# Reading a Nanobody Interface on a Sulfur Carrier Protein

The target is the molybdopterin synthase sulfur carrier subunit from Actinomycetes, a small protein whose C-terminal Gly-Gly end carries sulfur for molybdenum cofactor synthesis. The binder is a nanobody, a single antibody domain that reads its target mainly through three loops, CDR1 to CDR3.

Every structure here is a computed model, and every effect on binding comes from a computed interface score rather than an experiment.

Target sequence: MEPVRVRLFAAAREAAGTSETTAEVATLGDLLDDLMRRYEDLGPVLTRCSVLLDGTRTTDRATVIPAGGTVDVLPPFAGG

Starting binder sequence: QVQLQESGGGLVQAGGSLRLSCAASGGTSSLFAMAWFRQAPGKAREFAAGIIILVGYKDYEDSVKGRFTISRDNAKNTMYLQMNSLKPEDTAVYYCAAVSEDDYDAISKRSDFTYWGKGTQVTVSS

The predicted pose of the binder on its target:
Amino acid sequence: MEPVRVRLFAAAREAAGTSETTAEVATLGDLLDDLMRRYEDLGPVLTRCSVLLDGTRTTDRATVIPAGGTVDVLPPFAGG
Amino acid sequence: QVQLQESGGGLVQAGGSLRLSCAASGGTSSLFAMAWFRQAPGKAREFAAGIIILVGYKDYEDSVKGRFTISRDNAKNTMYLQMNSLKPEDTAVYYCAAVSEDDYDAISKRSDFTYWGKGTQVTVSS
């Protein structure tokens, strides 16, 4: 299984201390749990982020991530 | 360093369409996001639409969703705003804005953009 590529932007990059990482996970929910476990400061930031799976905004934790898929974590343009 | 030039504003009847352009020059390879803000007379400047350059993610203020479409031509470093079904309340000066990733602060309730155009007037008559 190819690992999932994760790209972290702006505040998410800063909270994790890296702009890119990988994970061996099957679903979006498992990915988010893995990121929060590995990056202590990322959890609060993730609650406000949009998450893109191969460019498409995705919110359902049960969504399957294709092998070698790319997930982008983007803080929003504006509050609220 | 980065310079932004808006064009395409004007006078249009309600229900009509306009397409705004924002050409970016100087140091543009470091840009992370571009956006359109608008300021109606007597009101604060507010976000209308934005795009994350690298990934193409787009976001819109609720009052313009479904009517406005943001896009970007990467080869020309030019952002566009297609405005359809225009209403008198869309009357405003429209500003192009841009920011590098390091300056982008979306966690606060304010988005801080570093570079701003001079604005282009859009007037929608009833």
């Amino acid at each position: 299984m190819e690992p999932v590529r994760v790209r972290l932007f702006a505040a998410a990059r800063e909270a994790a201390g890296t702009s890119e990482t990988t994970a061996e996970v099957a679903t979006l929910g498992d990915l988010l749990d893995d990121l929060m476990r590995r990056y202590e400061d990322l959890g609060p930031v993730l609650t406000r982020c949009s998450v893109l799976l191969d460019g498409t905004r995705t919110t359902d934790r049960a969504t399957v991530i294709p092998a070698g898929g790319t997930v982008d974590v983007l803080p929003p343009f504006a509050g609220g | 360093q980065v310079q932004l030039q808006e064009s395409g504003g004007g006078l249009v009847q309600a229900g009509g369409s306009l397409r705004l352009s924002c050409a970016a020059s100087g140091g543009t390879s470091s840009l992370f996001a571009m956006a359109w803000f608008r300021q109606a007379p007597g009101k604060a400047r507010e976000f209308a639409a934005g795009i994350i350059i690298l990934v193409g993610y787009k976001d819109y203020e609720d009052s313009v969703k479904g009517r406005f479409t943001i896009s970007r031509d990467n080869a020309k470093n030019t952002m566009y705003l297609q405005m359809n079904s225009l209403k008198p309340e869309d009357t405003a000066v429209y500003y192009c804005a841009a920011v590098s990733e390091d300056d982008y602060d979306a966690i606060s309730k304010r988005s801080d953009f570093t570079y701003w155009g001079k604005g282009t007037q859009v007037t929608v008559s009833s």

Residues are numbered sequentially along each chain, not by an antibody scheme.

## The site on the target

The site is largely apolar. Phe9, Leu52 and Leu74 lie on strands, and Pro75, Pro76, Phe77 and Ala78 follow in a loop leading to the Gly79-Gly80 end. Positive charge surrounds this patch: Arg13 and Arg48 on helices, Arg7 on a strand, Arg57 in a loop.

In the starting model, the binder's CDR2 covers Phe9, Leu52, Leu74 and Phe77, while its CDR3 runs from Arg13 to the Pro75-Phe77 loop. Each step below makes one or more changes to the working design, which is replaced only when a step is predicted to do better.

## CDR2 and the acid at 102

Step 1. In what direction, if any, would G50F + Y57R + D102P move predicted binding to the target?

Prediction: downward, by a large margin. The working design stays as the start. Gly50 only grazes the target's Phe77. Tyr57 packs on Leu52, Arg57, Leu74 and Phe77 and hydrogen-bonds to Ser50, while Asp102 forms a salt bridge with Arg13. The new model is too uncertain to supply replacement contacts. Losing the negative charge opposite Arg13 probably contributes, but the three changes are not separated.

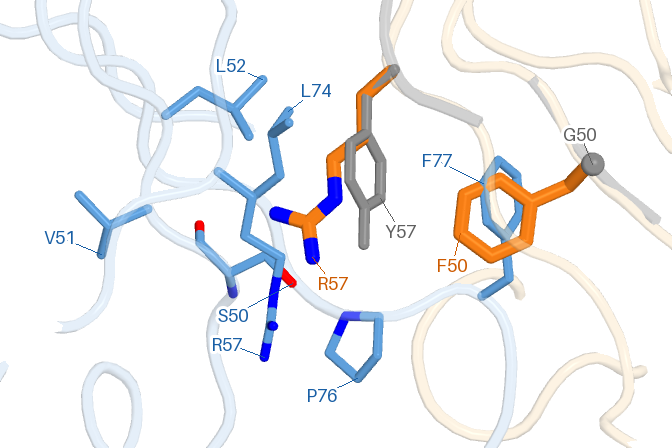
Close-up of Y57R and G50F, the variant laid onto the earlier pose, with old side chains gray, new ones orange and the target's residues blue, including Leu52, Arg57, Leu74 and Phe77. Each close-up shows one of several predicted models, with close polar atoms joined by dashes; the text follows the consensus of the predictions, so the two can differ.

Step 2. What happens to predicted binding if we go with G50K + I51M + L54P?

Prediction: nothing much; it is roughly unchanged, and the changes are not kept. Lys50 still only brushes the target's Phe77, Met51 loses the slight touch Ile51 had there, and Pro54 stays on Phe9 as Leu54 did. The binder shifts a little, trading some neighboring contacts for others. The likely reason is that none of the three original side chains carries much of the interface.

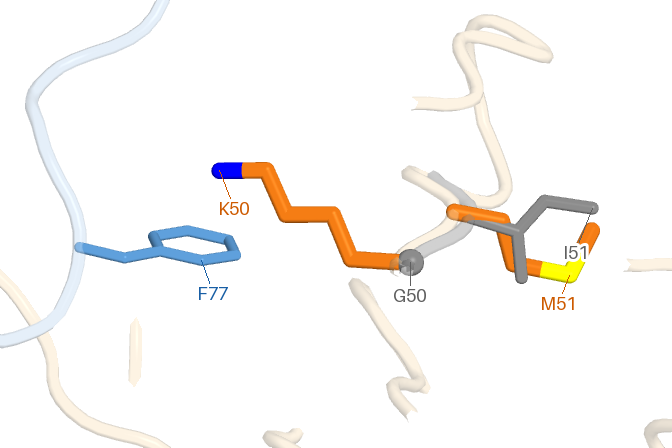
Close-up of G50K and I51M, the old binder laid onto the new pose, with the target's Phe77.

Step 3. Is predicted binding lower or higher after F32W + G50I + Y57D + D102Y?

Prediction: lower, and by a lot. The working design is unchanged. Phe32 sits in CDR1 against the target's Phe9, and Tyr57 and Asp102 hold the contacts described in step 1. Again no trustworthy model shows what the new residues do. Asp57, like Arg57 in step 1, lacks the aromatic ring that covers Leu52 and Leu74, a plausible part of the loss, though four changes are mixed here.

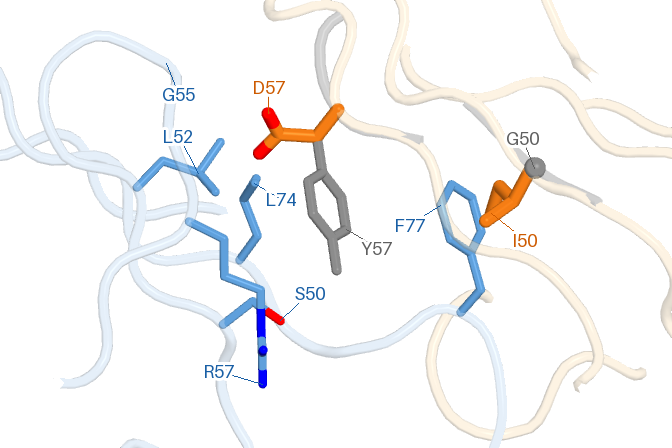
Close-up of Y57D and G50I, the variant laid onto the earlier pose, with the target's Ser50, Leu52, Arg57, Leu74 and Phe77 among the residues drawn.

## CDR2 with the far end of CDR3

Step 4. How does I51V + Y57A + K109R + S111M alter the way the binder is predicted to recognise the target?

Prediction: recognition worsens greatly, so nothing is carried forward. Before the step, Ile51 barely meets the target's Phe77, Lys109 and Ser111 have no steady contact, and Tyr57 is the busy residue. The contacts afterward cannot be read with confidence. Alanine is far smaller than tyrosine, so an uncovered patch around Leu52 and Leu74 is a reasonable suspicion, not a proven cause.

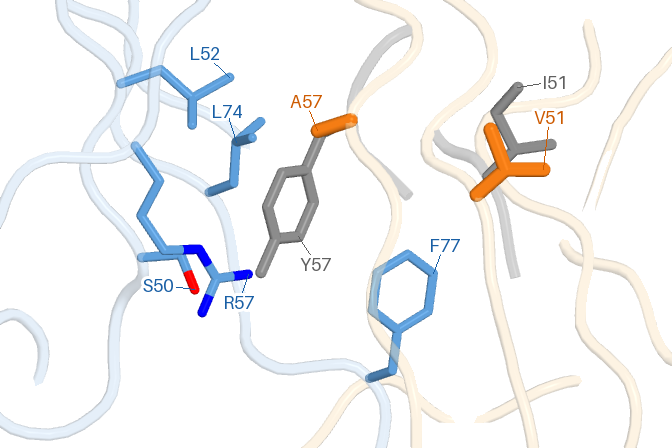
Close-up of Y57A and I51V, with the target's Ser50, Leu52, Arg57, Leu74 and Phe77.

Step 5. Is I51V + K109R + S111F tolerated without loss of predicted affinity?

Prediction: yes, tolerated, with affinity about the same; the working design stays put. Val51 keeps the light touch on the target's Phe77, and Phe111 now packs there too. Against that, Arg109 comes near the like-charged Arg48, and in a shifted pose Glu101 loses its contacts with Ala10. Gains and losses may simply cancel. Since I51V and K109R are shared with step 4, suspicion there falls on Y57A or S111M.

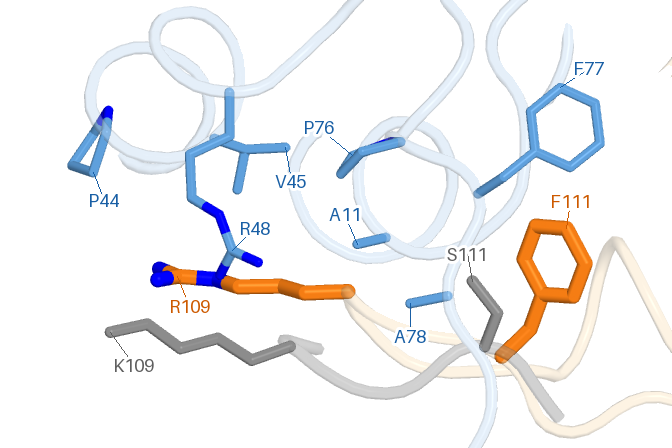
Close-up of S111F and K109R, the old binder laid onto the new pose, with the target's Arg48, Pro76, Phe77 and Ala78 among the residues drawn.

## Glu101 opposite Arg13

Step 6. Weaker or stronger, by prediction: the binder with E101V?

Prediction: weaker, by a wide margin, and Glu101 stays. This CDR3 residue packs on the target's Phe9, Ala10 and Arg13, forms a salt bridge with Arg13 and hydrogen-bonds to the backbone of Ala10. The variant's own contacts cannot be modelled reliably. Valine has neither charge nor polar groups in its side chain, so it cannot replace the salt bridge; that is the likely reason.

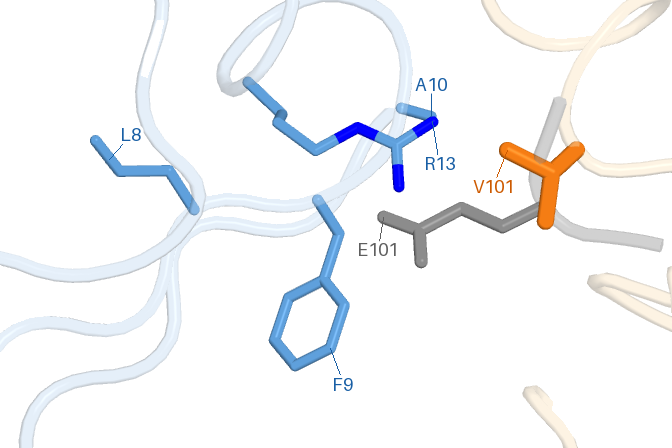
Close-up of E101V, with the target's Leu8, Phe9, Ala10 and Arg13.

Step 7. In what direction, if any, would E101M move predicted binding?

Prediction: downward, again by a large margin, and the change is dropped. The same contacts with Phe9, Ala10 and Arg13 are at stake, and once more the model offers no dependable replacement. Methionine is closer to glutamate in length than valine is, yet it is also uncharged. This suggests that charge, more than reach, matters opposite Arg13.

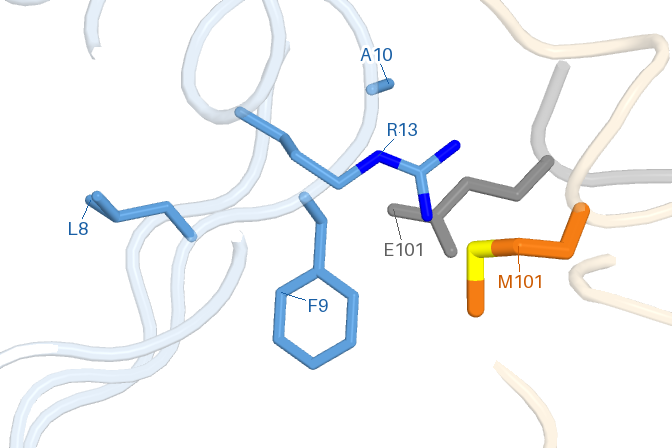
Close-up of E101M, with the target's Leu8, Phe9, Ala10 and Arg13.

## The tip of CDR3

Step 8. What happens to predicted binding if we go with Y104F + D105T + I107R?

Prediction: it improves, and all three changes enter the working design. Tyr104 had packed on the target's Phe77 and hydrogen-bonded to the backbone of Pro76 and Phe77; Phe104 packs on Pro75 instead. Thr105 gains contacts with Ala10 and Glu14, where Asp105 had none, while Arg107 gives up Ile107's contact with Ala11. Swapping an acid for a neutral residue near Glu14 may help, but the gain belongs to the set.

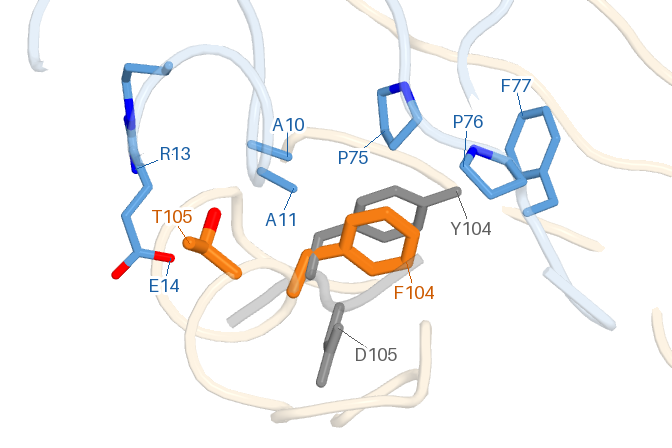
Close-up of Y104F and D105T, with the target's Ala10, Glu14, Pro75, Pro76 and Phe77 among the residues drawn.

Step 9. Is predicted binding lower or higher after L54V + A106G + K109P + R110V?

Prediction: higher, and all four changes join the working design. Val54 stays on the target's Phe9. Gly106 forms a backbone-to-backbone hydrogen bond with Gly79, Pro109 packs on Ala78, and Val110 has no steady contact. Nearby, Ala33 and Phe104 now pack on Phe77, though Thr105 loses Ala10 and Glu14. Added apolar contact around Phe77 and Ala78 is a likely benefit; no single change can claim it.

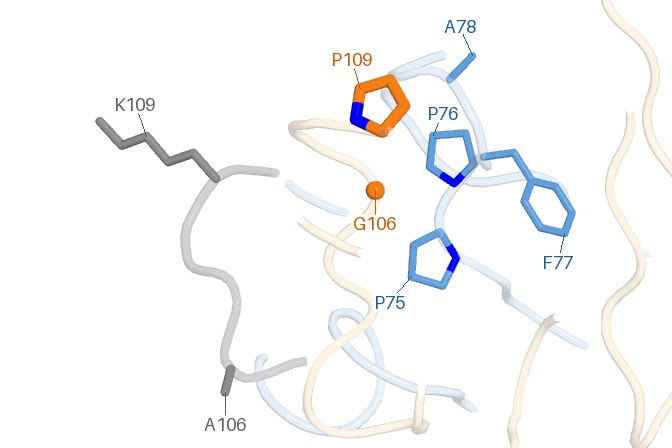
Close-up of A106G and K109P, the old binder laid onto the new pose, with the target's Pro75, Pro76, Phe77 and Ala78.

## CDR1 and its neighbors

Step 10. How does F32Y + A35M + D59N alter the predicted recognition of the target?

Prediction: recognition worsens greatly, and the working design from step 9 stands. Tyr32 keeps Phe32's contact with the target's Phe9 but loses Ala10. Met35 packs on Phe77 and Ala78, where Ala35 had barely touched Phe77, and Asn59 stays on Phe77 and adds a hydrogen bond to the backbone of Ala78. Yet Phe47 loses Phe77. Methionine's extra bulk may disturb this packing, but the contacts alone do not explain so large a drop.

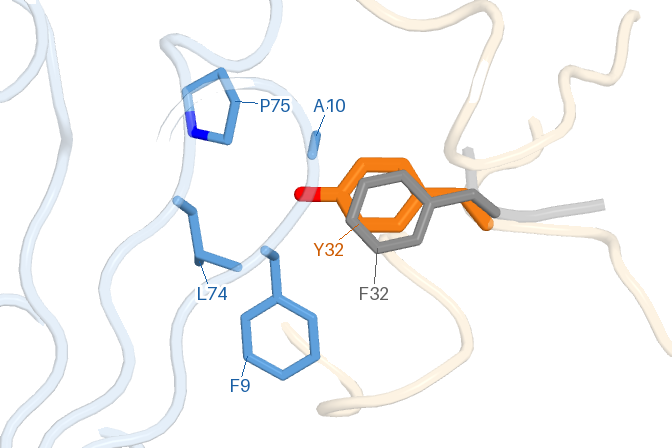
Close-up of F32Y, with the target's Phe9, Ala10, Leu74 and Pro75.

Step 11. Is F32Y + A35M + V55H + F104V tolerated without loss of predicted affinity?

Prediction: no, much affinity is lost, and none of the four is kept. The pose shifts. Tyr32 moves from the target's Phe9 to Pro75 and Phe77, with a hydrogen bond to the backbone of Pro75; His55 keeps Phe9 and Leu74 and hydrogen-bonds to Asp72. Val104, however, retains only Ala10 of the Ala10, Pro75 and Phe77 surface that Phe104 covered. Its smaller side chain may be one cause among several.

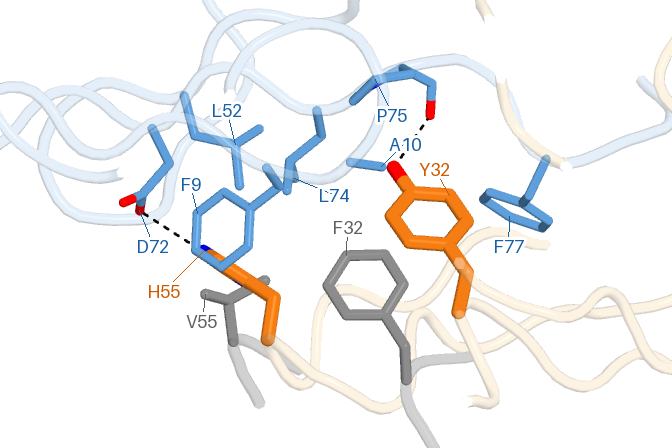
Close-up of V55H and F32Y, with the target's Phe9, Asp72, Leu74, Pro75 and Phe77 among the residues drawn.

## Tyr57 and Asp59 in CDR2

Step 12. Weaker or stronger, by prediction: the binder with Y57Q?

Prediction: weaker, plainly though not drastically, so Tyr57 remains. In the working design it packs on the target's Ser50, Leu52, Arg57 and Leu74; Gln57 keeps only the two leucines. The hydrogen bond between Gly106 and Gly79 also disappears. Glutamine is polar and has no ring, so it probably covers this surface less well. Here the change stands alone, and the effect is its own.

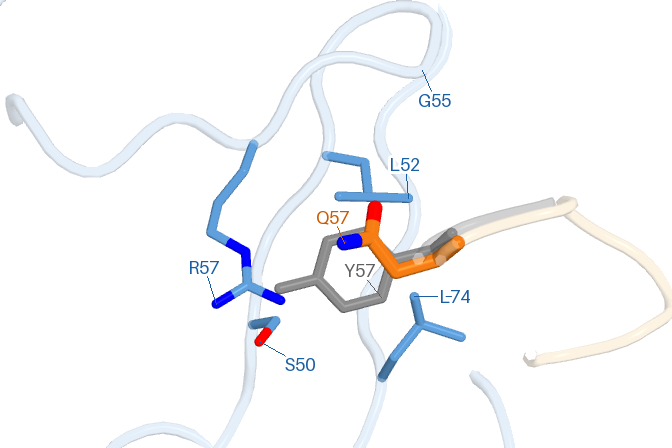
Close-up of Y57Q, with the target's Ser50, Leu52, Gly55, Arg57 and Leu74.

Step 13. In what direction, if any, would D59I move predicted binding?

Prediction: downward, by a large margin, and Asp59 is retained. Ile59 still packs on the target's Phe77, just as Asp59 does. Elsewhere, Phe104 loses Ala10 and Gly106 loses its hydrogen bond with Gly79, while Phe32 gains Pro75. Isoleucine removes a negative charge, which may matter, but no listed contact shows that charge at work, so the size of the loss is largely unexplained.

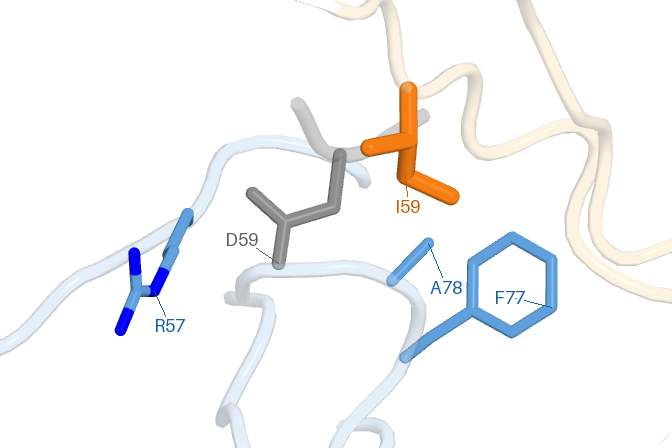
Close-up of D59I, with the target's Arg57, Phe77 and Ala78.

## CDR2 and CDR3 together

Step 14. What happens to predicted binding if we go with V54R + E101V + G106S?

Prediction: it gets much weaker, and the working design holds. Val54 had packed on the target's Phe9, Glu101 had bridged to Arg13, and Gly106 had bonded through its backbone to Gly79. The new contacts are too uncertain to describe. Removing the acid opposite Arg13 is the likeliest contributor, since E101V alone did similar harm in step 6; the other two changes remain unjudged.

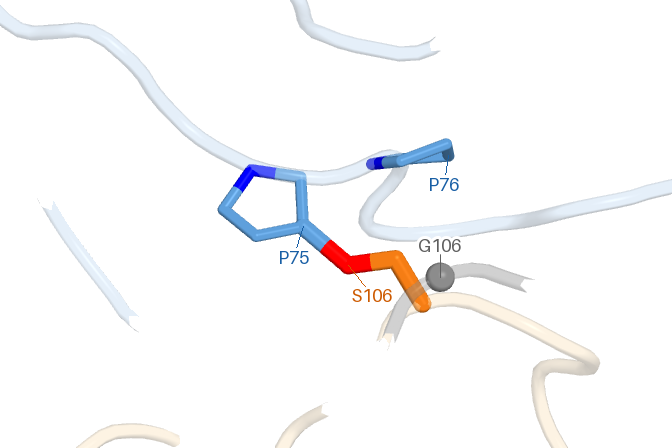
Close-up of G106S, with the target's Pro75 and Pro76.

Step 15. Is predicted binding lower or higher after F104Y + T105D + R107I?

Prediction: lower, by a lot, and the three changes are refused. Tyr104 regains hydrogen bonds to the backbone of the target's Pro76 and Phe77 but no longer packs on Ala10 or Phe77. The backbone of Asp105 hydrogen-bonds to Arg48, and Ile107 removes a like charge near that arginine. These apparent gains do not rescue the design, and the contacts do not say which change costs most.

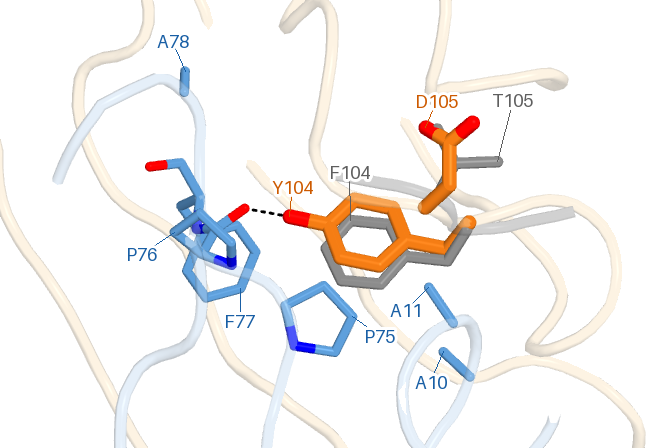
Close-up of F104Y and T105D, with the target's Ala10, Ala11, Pro75, Pro76, Phe77 and Ala78.

Step 16. How does V55I alter the predicted recognition of the target?

Prediction: recognition improves, and Ile55 enters the working design. Val55 packs on the target's Phe9 and Leu74; Ile55 is listed only on Phe9, and nearby Val54 and Tyr57 also lose contacts. The contact list therefore does not explain the gain. A slightly larger side chain that stays apolar may simply suit this greasy surface better.

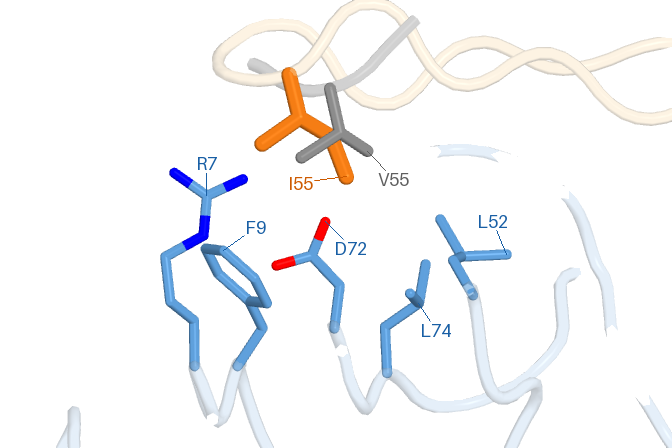
Close-up of V55I, with the target's Arg7, Phe9, Leu52, Asp72 and Leu74.

Step 17. Is I55Y + E101A + G106S tolerated without loss of predicted affinity?

Prediction: no, the loss is large, and the working design is left as it was. Ile55 packs on the target's Phe9, Glu101 holds Arg13 and the backbone of Ala10, and Gly106 lightly touches the Pro75-Pro76 and Gly79-Gly80 stretches. No reliable pose shows what replaces them. Alanine, like valine and methionine before it, brings no charge to Arg13, the likeliest problem; I55Y and G106S are not isolated.

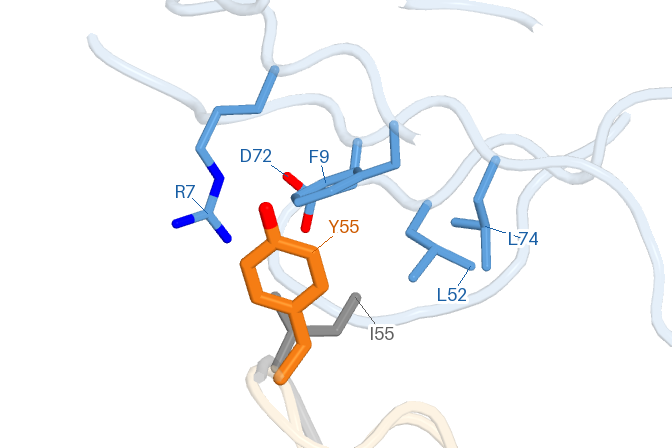
Close-up of I55Y, the variant laid onto the earlier pose, with the target's Arg7, Phe9, Leu52, Asp72 and Leu74.

## The design after the last step

The best design overall is the one reached at step 16. It carries L54V, V55I, Y104F, D105T, A106G, I107R, K109P and R110V, and is predicted to bind far better than the start.

Final binder sequence: QVQLQESGGGLVQAGGSLRLSCAASGGTSSLFAMAWFRQAPGKAREFAAGIIIVIGYKDYEDSVKGRFTISRDNAKNTMYLQMNSLKPEDTAVYYCAAVSEDDFTGRSPVSDFTYWGKGTQVTVSS

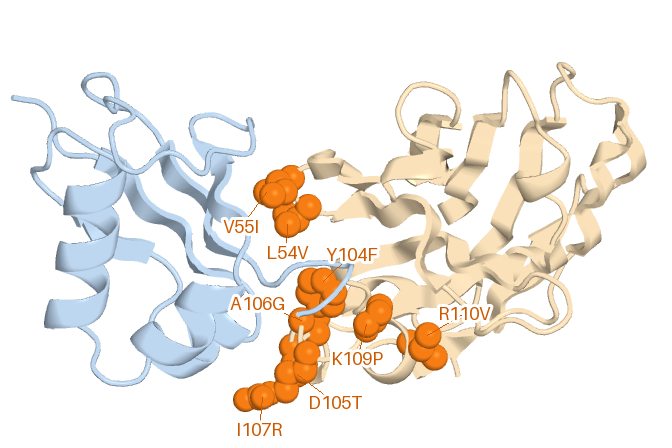
The whole final complex, with the target pale blue, the binder pale orange and the side chains that differ from the start as orange spheres.

## What this target wants from a binder

The predictions most clearly favor an acid at binder position 101, facing the target's Arg13. Valine and methionine each fail there alone, and alanine fails in company. Asp102 also bridges to Arg13, and both steps that replace it do badly, though never in isolation.

Position 57 favors a tyrosine over Leu52 and Leu74: glutamine alone weakens predicted binding, and arginine, aspartate and alanine all appear in failing sets. Position 55 favors a mid-sized apolar side chain, with isoleucine ahead of valine; histidine and tyrosine appear only in failing sets. Asp59 is best left alone as far as isoleucine shows, even if the reason is unclear.

At 104, phenylalanine belongs to the better sets, while valine and a return to tyrosine belong to worse ones. Gly106 and Pro109 arrive with a gain, near Gly79 and Ala78, but their separate shares are unknown. Phe32 and Ala35 are also safer kept, with the same caution.

Positions 51 and 54 look more forgiving of small apolar changes. The main things to avoid are losing the acid opposite Arg13 and stripping the aromatic cover from the leucines. A new hydrogen bond is no guarantee of a better prediction: several failing sets gain one.